Interviewer: The target is the Phage-Barnase-EndoU-ColicinE5/D-RelE like nuclease 3 domain-containing protein from Bacteria candidate phyla, possibly just one domain of it: MVLTMDVQIDIKEVTIEFNEEKNLLLKETRKISFDEIIEAIDKNQILDDIEHRDKKRYLQQKILVVRVKNYVYAILYVRDKKRGVIFLKTIYPSRVLTKKYIK

The starting binder is an antibody Fv: VH: QVQLVQSGAEVKKPGSSVKVSCKASGGTFSSLSVSWVRQAPGQGLEYLGWINSRLDLAKYNEKFKGRVTITADKSTSTAYMELSSLRSEDTAVYYCARLVNVKPGTSKVEFYWGQGTMVTVSS VL: DVVMTQSPLSLPVTLGQPASISCRSSQSLQRFPRNTELYWFQQRPGQSPRRLIYKVSNRFSGVPDRFSGSGSGTDFTLKISRVEAEDVGVYYCMQSLHRPWTFGQGTKLEIK

Predicted complex (target, then binder):
């Protein structure tokens, strides 16, 4: 899916949280961090916001599709409606999504 | 050009509620994200809260928690702010506003103000 | 809450002369390098606030180039290089990094 300049996934004002221990693990094992994802989001690099395929197992979980440089990542997150925030759970680099949105 | 058009002025009695609408027009939106700000006569600007209809999230300034409810109707591109248990101190102009990113790969934003809705609370 | 402090609160200026308005935040407004969530608005008498400057130093479309912003971290400045009669009004800084959004007290610009 290709987003036009007139149609935006607007999460600019949403507070984004994550676990710092997981963040460090992602830096070491996957070469990507939540900090890099949040910076890309701040630069309007959200390409899509989709439901998790396994809705029964992951009912409350959603996926942000985010571009960082020349690669696309899927970010698993949950909403915390009481606090009005989203919590990032993990990051998957995706060859499939990269081919879909960049190549 | 994007516009935020608000409902008309209201006069209310203490203890009642008011609901102000804010319709976004002149653009295409995948979601409706709206903030609310008020300004008492001769005073500065004060944030009430915000909604993002795509994420179904809302957050309120703690000062107003329990009295403010912010909702949105995506089908009509309209946000609403309801303030309950009104007091004379709630007399103010109420503004809706949008702060949004606009261009992929840049930090450029747009900011839109509504025209304001005067709410007068008097006995 | 982040406290935004403007100085001066009243600014009489001679037509055609420069004006400078200070805004200080109680916390850093920098989210990332080159991304600082500090905004300026102008409110002319009897009107809604009007957007001026986003992210410290960037003019919104339609804002005359006599308006400029600068600063970093916690200290920010709005400058008008040559004040015109239409510039009369109240100027507000705002931060959007931390919720709730908070505004400075306003600086009332008047022509002497």

Where do they meet?

Designer: Every structure and outcome here is a computed prediction; nothing is measured. Numbering is sequential along each chain, with H: and L: marking the binder's heavy and light chains and target residues left unprefixed. The site centres on the target loop from Gln8 to Val14. CDR-H2 reaches toward Asp49, Tyr77 and Lys81, while CDR-H3 and CDR-L1 meet the region around Asp42 and Lys43.

Interviewer: How does H:Arg54Phe/H:Ala58Glu/L:Phe32Arg/L:Pro33Val look for binding?

Designer: Promising: predicted binding improves, making this the running best. H:Phe54 gives up the arginine's salt bridge to Asp49 and rests against Ile9, Ile11 and Asp49. L:Arg32 trades packing on Ile38, Glu39 and Asp42 for salt bridges to Glu20 and Asp35. H:Glu58 has no lasting contact, and L:Val33 only grazes Asp35. The credit belongs to the whole set.

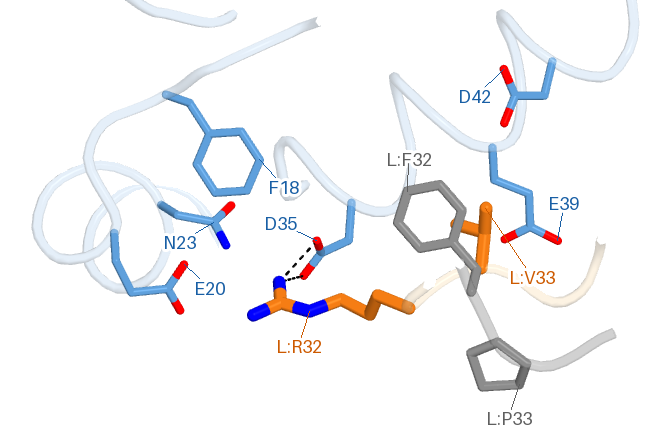
L:Phe32Arg/L:Pro33Val near Glu20, Asp35 and Asp42, with old side chains in gray overlaid on the new pose, new ones in orange and target residues in blue. Each close-up shows one of several predicted models, with close polar atoms joined by dashes; the text goes by what most predictions agree on, which may be fewer bonds.

Interviewer: Does H:Phe54Lys/L:Arg32Phe retain less affinity than the running best?

Designer: Yes, it is predicted to retain less, and is dropped. H:Lys54 touches Asp49 but leaves Ile9 and Ile11, while L:Phe32 lies against Asp35 without the salt bridges. Either the lost hydrophobic packing or the lost charge pairing could be responsible.

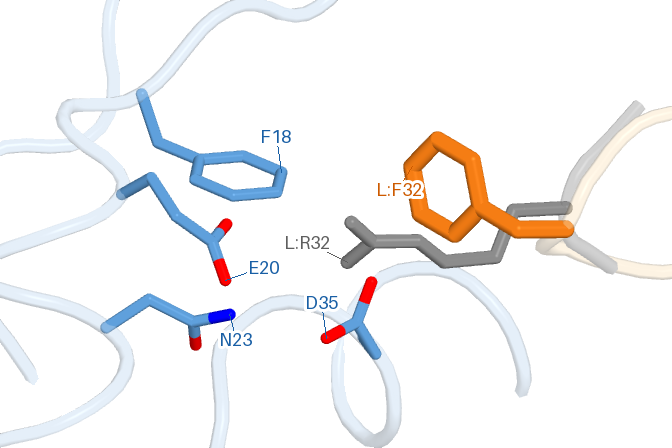
L:Arg32Phe beside Phe18, Glu20, Asn23 and Asp35.

Interviewer: What's the effect of H:Trp50Arg/H:Leu99Gly/H:Val100His/H:Gly105Thr?

Designer: Negative, and strongly so in the prediction. In the running best, H:Trp50 covers Val14, H:Leu99 meets Glu13, H:Val100 brushes Asp10, and H:Gly105 hydrogen-bonds to Lys43, backbone to backbone. The variant cannot be placed reliably, so losing nonpolar bulk or glycine's flexibility is only a possible cause.

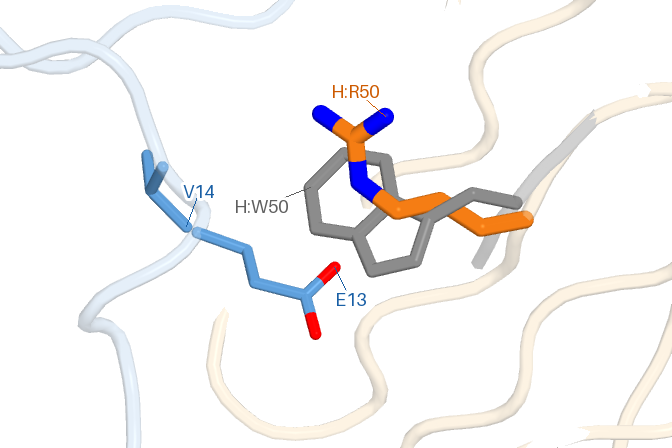
H:Trp50Arg overlaid on the earlier pose, near Glu13 and Val14.

Interviewer: For L:Arg99His, what is the direction of any change?

Designer: Upward: modelled binding improves, and this becomes the running best. The arginine forms a salt bridge with Glu13, whereas the histidine has no persistent contact. Elsewhere, H:Ser33 gains a hydrogen bond to Glu13, H:Leu99 leaves it, and H:Phe54 shifts from Ile11 to Ile46. Removing the long side chain may let the heavy chain settle more favorably.

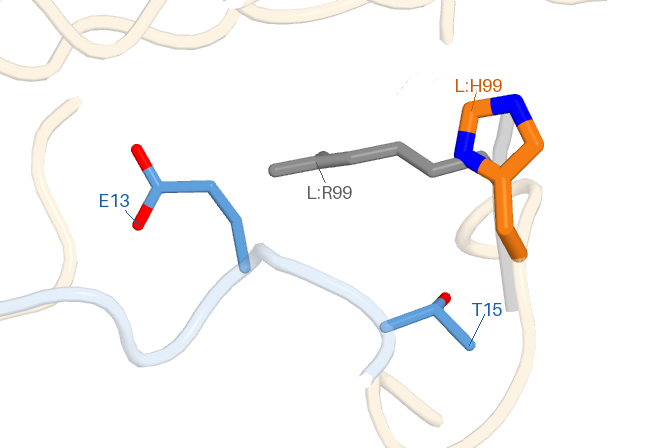
L:Arg99His with Glu13 and Thr15.

Interviewer: Suppose H:Asn52Arg is introduced. What happens to binding?

Designer: It is expected to weaken, so the asparagine stays. The hydrogen bond moves from the backbone of Asp10 to that of Lys12, and Val14 packing survives. However, H:Ser33 and H:Trp50 lose contacts with Glu13, suggesting that the longer side chain disturbs its neighbours.

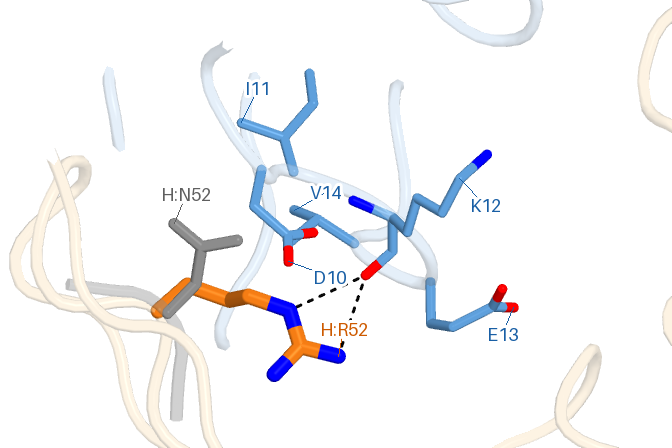
H:Asn52Arg along the target loop from Asp10 to Val14.

Interviewer: Would H:Asn52Ser/H:Leu55Asn/H:Asn101Ser/L:Arg34Phe lose grip on the target?

Designer: Yes, its predicted grip loosens greatly. In the running best, both asparagines hydrogen-bond with Asp10, H:Leu55 nestles against Ile11, Val14 and Tyr77, and L:Arg34 pairs with Asp42. The substitutions shorten the asparagines, make a hydrophobic contact polar and remove a charge. With no trustworthy pose, their shares are unknown.

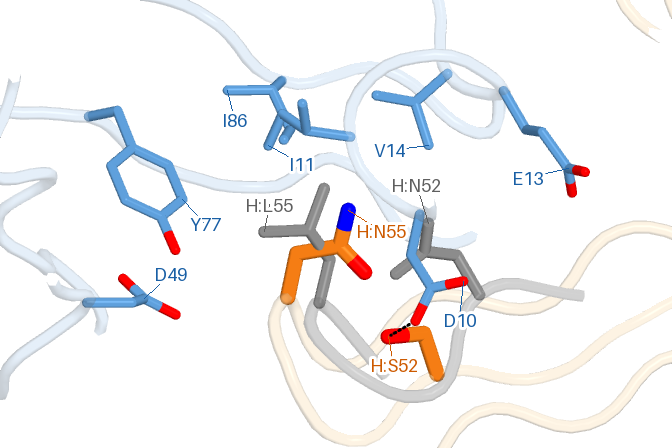
H:Leu55Asn/H:Asn52Ser near Asp10, Ile11, Val14 and Tyr77.

Interviewer: How does H:Ser35Ile/L:Val56Ala look?

Designer: Very promising: computed binding improves greatly, and both join the running best. Neither position holds a target contact before or after, so direct contacts don't explain this step. Elsewhere, H:Ser30 gains a hydrogen bond to the Gln8 backbone, H:Asn52 bonds to Glu13, and H:Glu58 forms a salt bridge with Lys81. L:Lys55 also no longer sits near the like charge of Lys12. Altered packing within the antibody may reposition its loops.

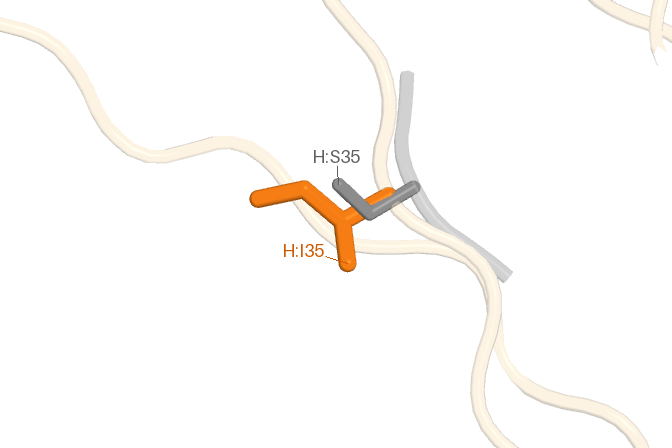
H:Ser35Ile, with no target residue close enough to draw.

Interviewer: Does H:Ser31Arg/L:Val33Trp retain less affinity than the running best?

Designer: Yes, far less is predicted. H:Arg31 packs against Ile9, which the serine only skims, while L:Trp33 keeps the valine's Ile38 contact but loses Asp35. Next door, H:Ser30 and L:Arg34 lose hydrogen bonds to the backbones of Gln8 and Ile11, respectively. The added bulk may displace them.

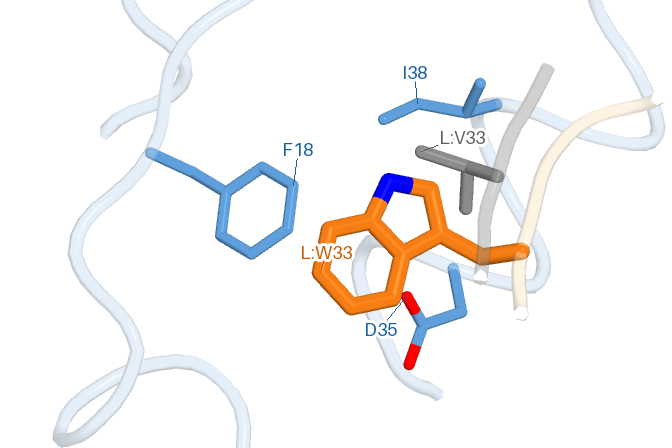
L:Val33Trp beside Phe18, Asp35 and Ile38.

Interviewer: What's the effect of H:Leu57Gln?

Designer: Negative, with a large predicted loss and no dependable pose. The leucine lies against Arg79, Lys81 and Gly84. Arginine and lysine have long hydrocarbon stems beneath their charged tips, so this surface probably suits leucine better than a polar amide.

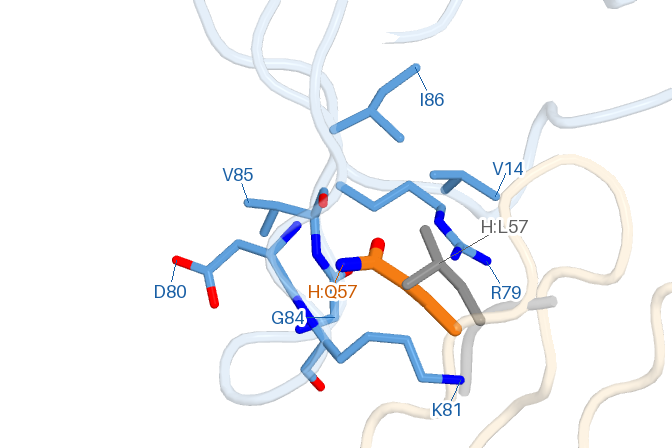
H:Leu57Gln overlaid on the earlier pose, near Arg79, Lys81 and Gly84.

Interviewer: Which way, if any, does binding move with H:Phe29Tyr/H:Phe54Ile/H:Leu55Ile/H:Glu58Ile?

Designer: Steeply downward, as modelled. H:Tyr29 makes fuller contact with Gln8, but H:Ile54 keeps only Ile9, losing Ile46, Asp49 and Leu64. H:Ile55 loses Tyr77 and Ile86, and the Lys81 salt bridges from H:Glu58 and H:Asp56 disappear. Shape may matter as well as hydrophobicity, though no substitution is isolated.

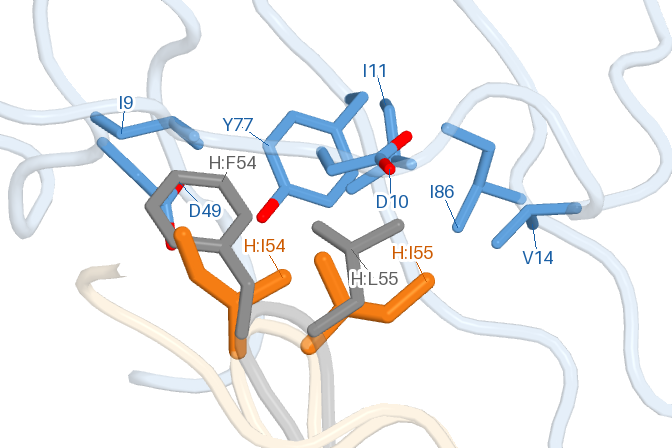
H:Leu55Ile/H:Phe54Ile among Ile9, Ile11, Asp49, Tyr77 and Ile86.

Interviewer: Suppose the binder carries H:Asn52Tyr. What then?

Designer: Predicted binding weakens sharply. Tyrosine keeps the bond to the Asp10 backbone and packs on Asp10 and Val14, but lacks the asparagine's bond to Glu13. H:Trp50 also loses its bond to the Glu13 backbone, and H:Leu55 leaves Tyr77. As with arginine, the side chain seems too large.

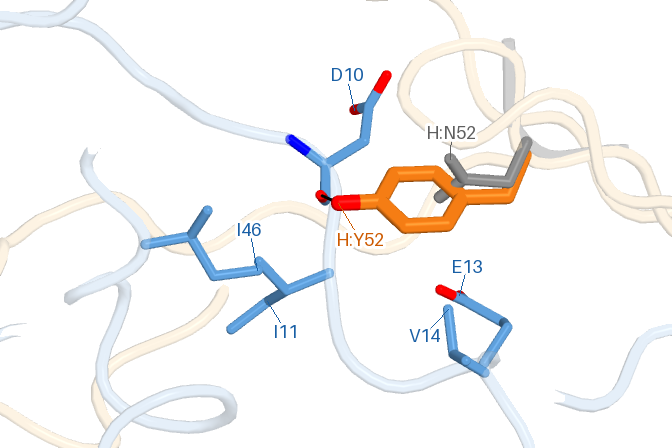
H:Asn52Tyr near Asp10, Glu13 and Val14.

Interviewer: Would H:Ser30Tyr/H:Thr106Asn lose grip?

Designer: No, its predicted grip stays about the same, and the running best stands. H:Tyr30 exchanges the Gln8 backbone bond for packing on Val7 and Ile9, perhaps an even trade. H:Asn106, like the threonine, only brushes Lys43.

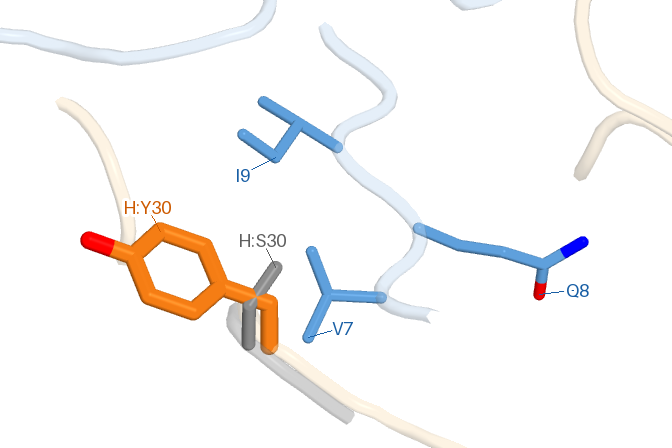
H:Ser30Tyr beside Val7, Gln8 and Ile9.

Interviewer: How does H:Thr106Ser/L:Arg34Gly look for binding?

Designer: Poor; computed binding deteriorates. H:Ser106 remains at the fringe, so the arginine is the likelier cause. It hydrogen-bonds to the backbones of Ile11 and Val14, lies along Ile16 and Ile38, and forms a salt bridge with Asp42. Glycine supplies none of that.

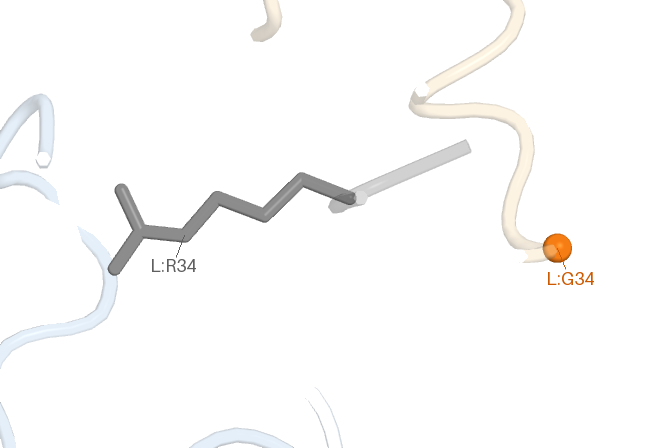
L:Arg34Gly with the old binder overlaid on the new pose and no target residue close enough to draw.

Interviewer: Does H:Lys108Glu retain less affinity than the running best?

Designer: No, predicted affinity is about the same, and the substitution is not kept. Neither side chain engages the target, which probably explains why reversing the charge matters little.

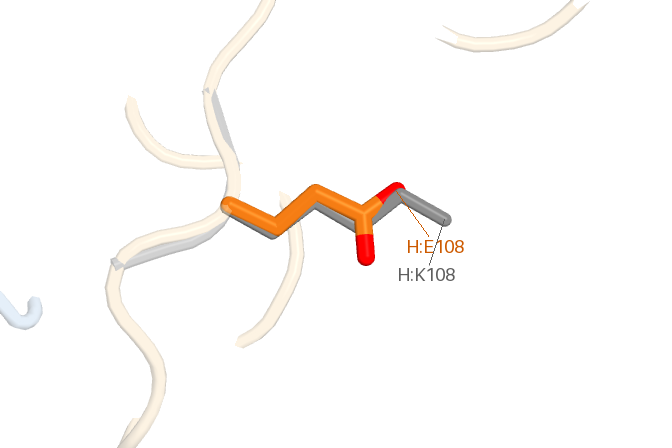
H:Lys108Glu, with no target residue within drawing range.

Interviewer: What's the effect of L:Arg32Asp?

Designer: Negative: predicted binding falls steeply, and the pose becomes uncertain. The arginine pairs with Glu20 and Asp35. Aspartate would remove those salt bridges and probably repel both acids.

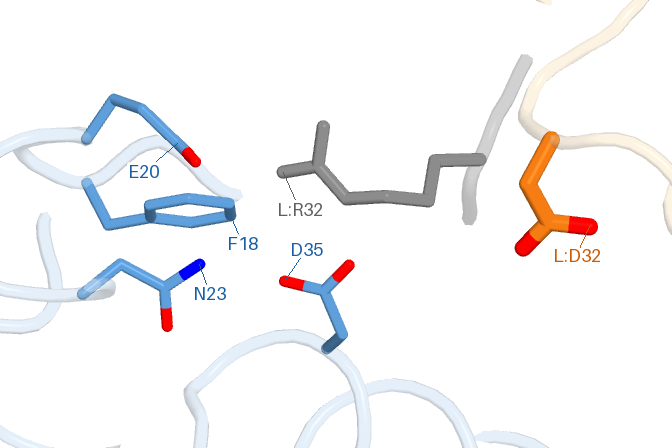
L:Arg32Asp overlaid on the earlier pose, near Glu20 and Asp35.

Interviewer: Which design is best overall?

Designer: The one carrying H:Ser35Ile/H:Arg54Phe/H:Ala58Glu/L:Phe32Arg/L:Pro33Val/L:Val56Ala/L:Arg99His. It has a confidently modelled interface and is predicted to bind far better than the start: VH: QVQLVQSGAEVKKPGSSVKVSCKASGGTFSSLSVIWVRQAPGQGLEYLGWINSFLDLEKYNEKFKGRVTITADKSTSTAYMELSSLRSEDTAVYYCARLVNVKPGTSKVEFYWGQGTMVTVSS VL: DVVMTQSPLSLPVTLGQPASISCRSSQSLQRRVRNTELYWFQQRPGQSPRRLIYKASNRFSGVPDRFSGSGSGTDFTLKISRVEAEDVGVYYCMQSLHHPWTFGQGTKLEIK

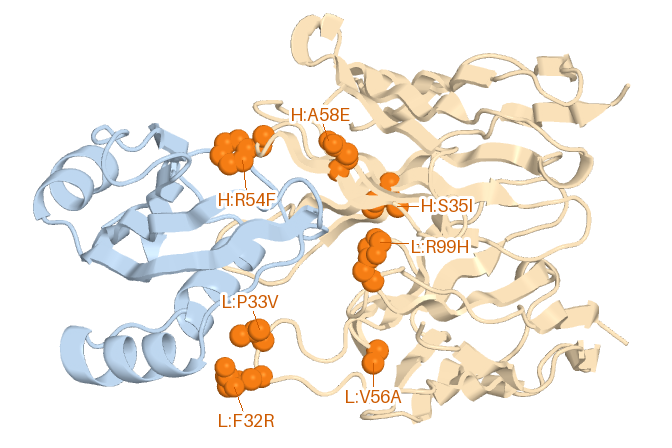
The whole final complex, with the target pale blue, the binder pale orange and side chains that differ from the start as orange spheres.

Interviewer: What does this target want from a binder?

Designer: The predictions favor a hydrophobic CDR-H2: aromatic H:Phe54 against Ile9, Ile46 and Leu64, H:Leu55 against Ile11, Val14 and Tyr77, and H:Leu57 along Arg79 and Lys81. Acidic H:Asp56 and H:Glu58 complement Lys81. Compact, polar H:Asn52 joins H:Trp50 and H:Asn101 in holding the central loop. On the light chain, they favor positive L:Arg32 facing Glu20 and Asp35, and L:Arg34 reaching Asp42. They also prefer histidine to arginine at L:99, and the H:Ile35 and L:Ala56 pair outside the contact surface.

The clearest things to avoid are bulky residues at H:52, polar glutamine at H:57 and an acid at L:32. Most other preferences come from combined substitutions and are less certain.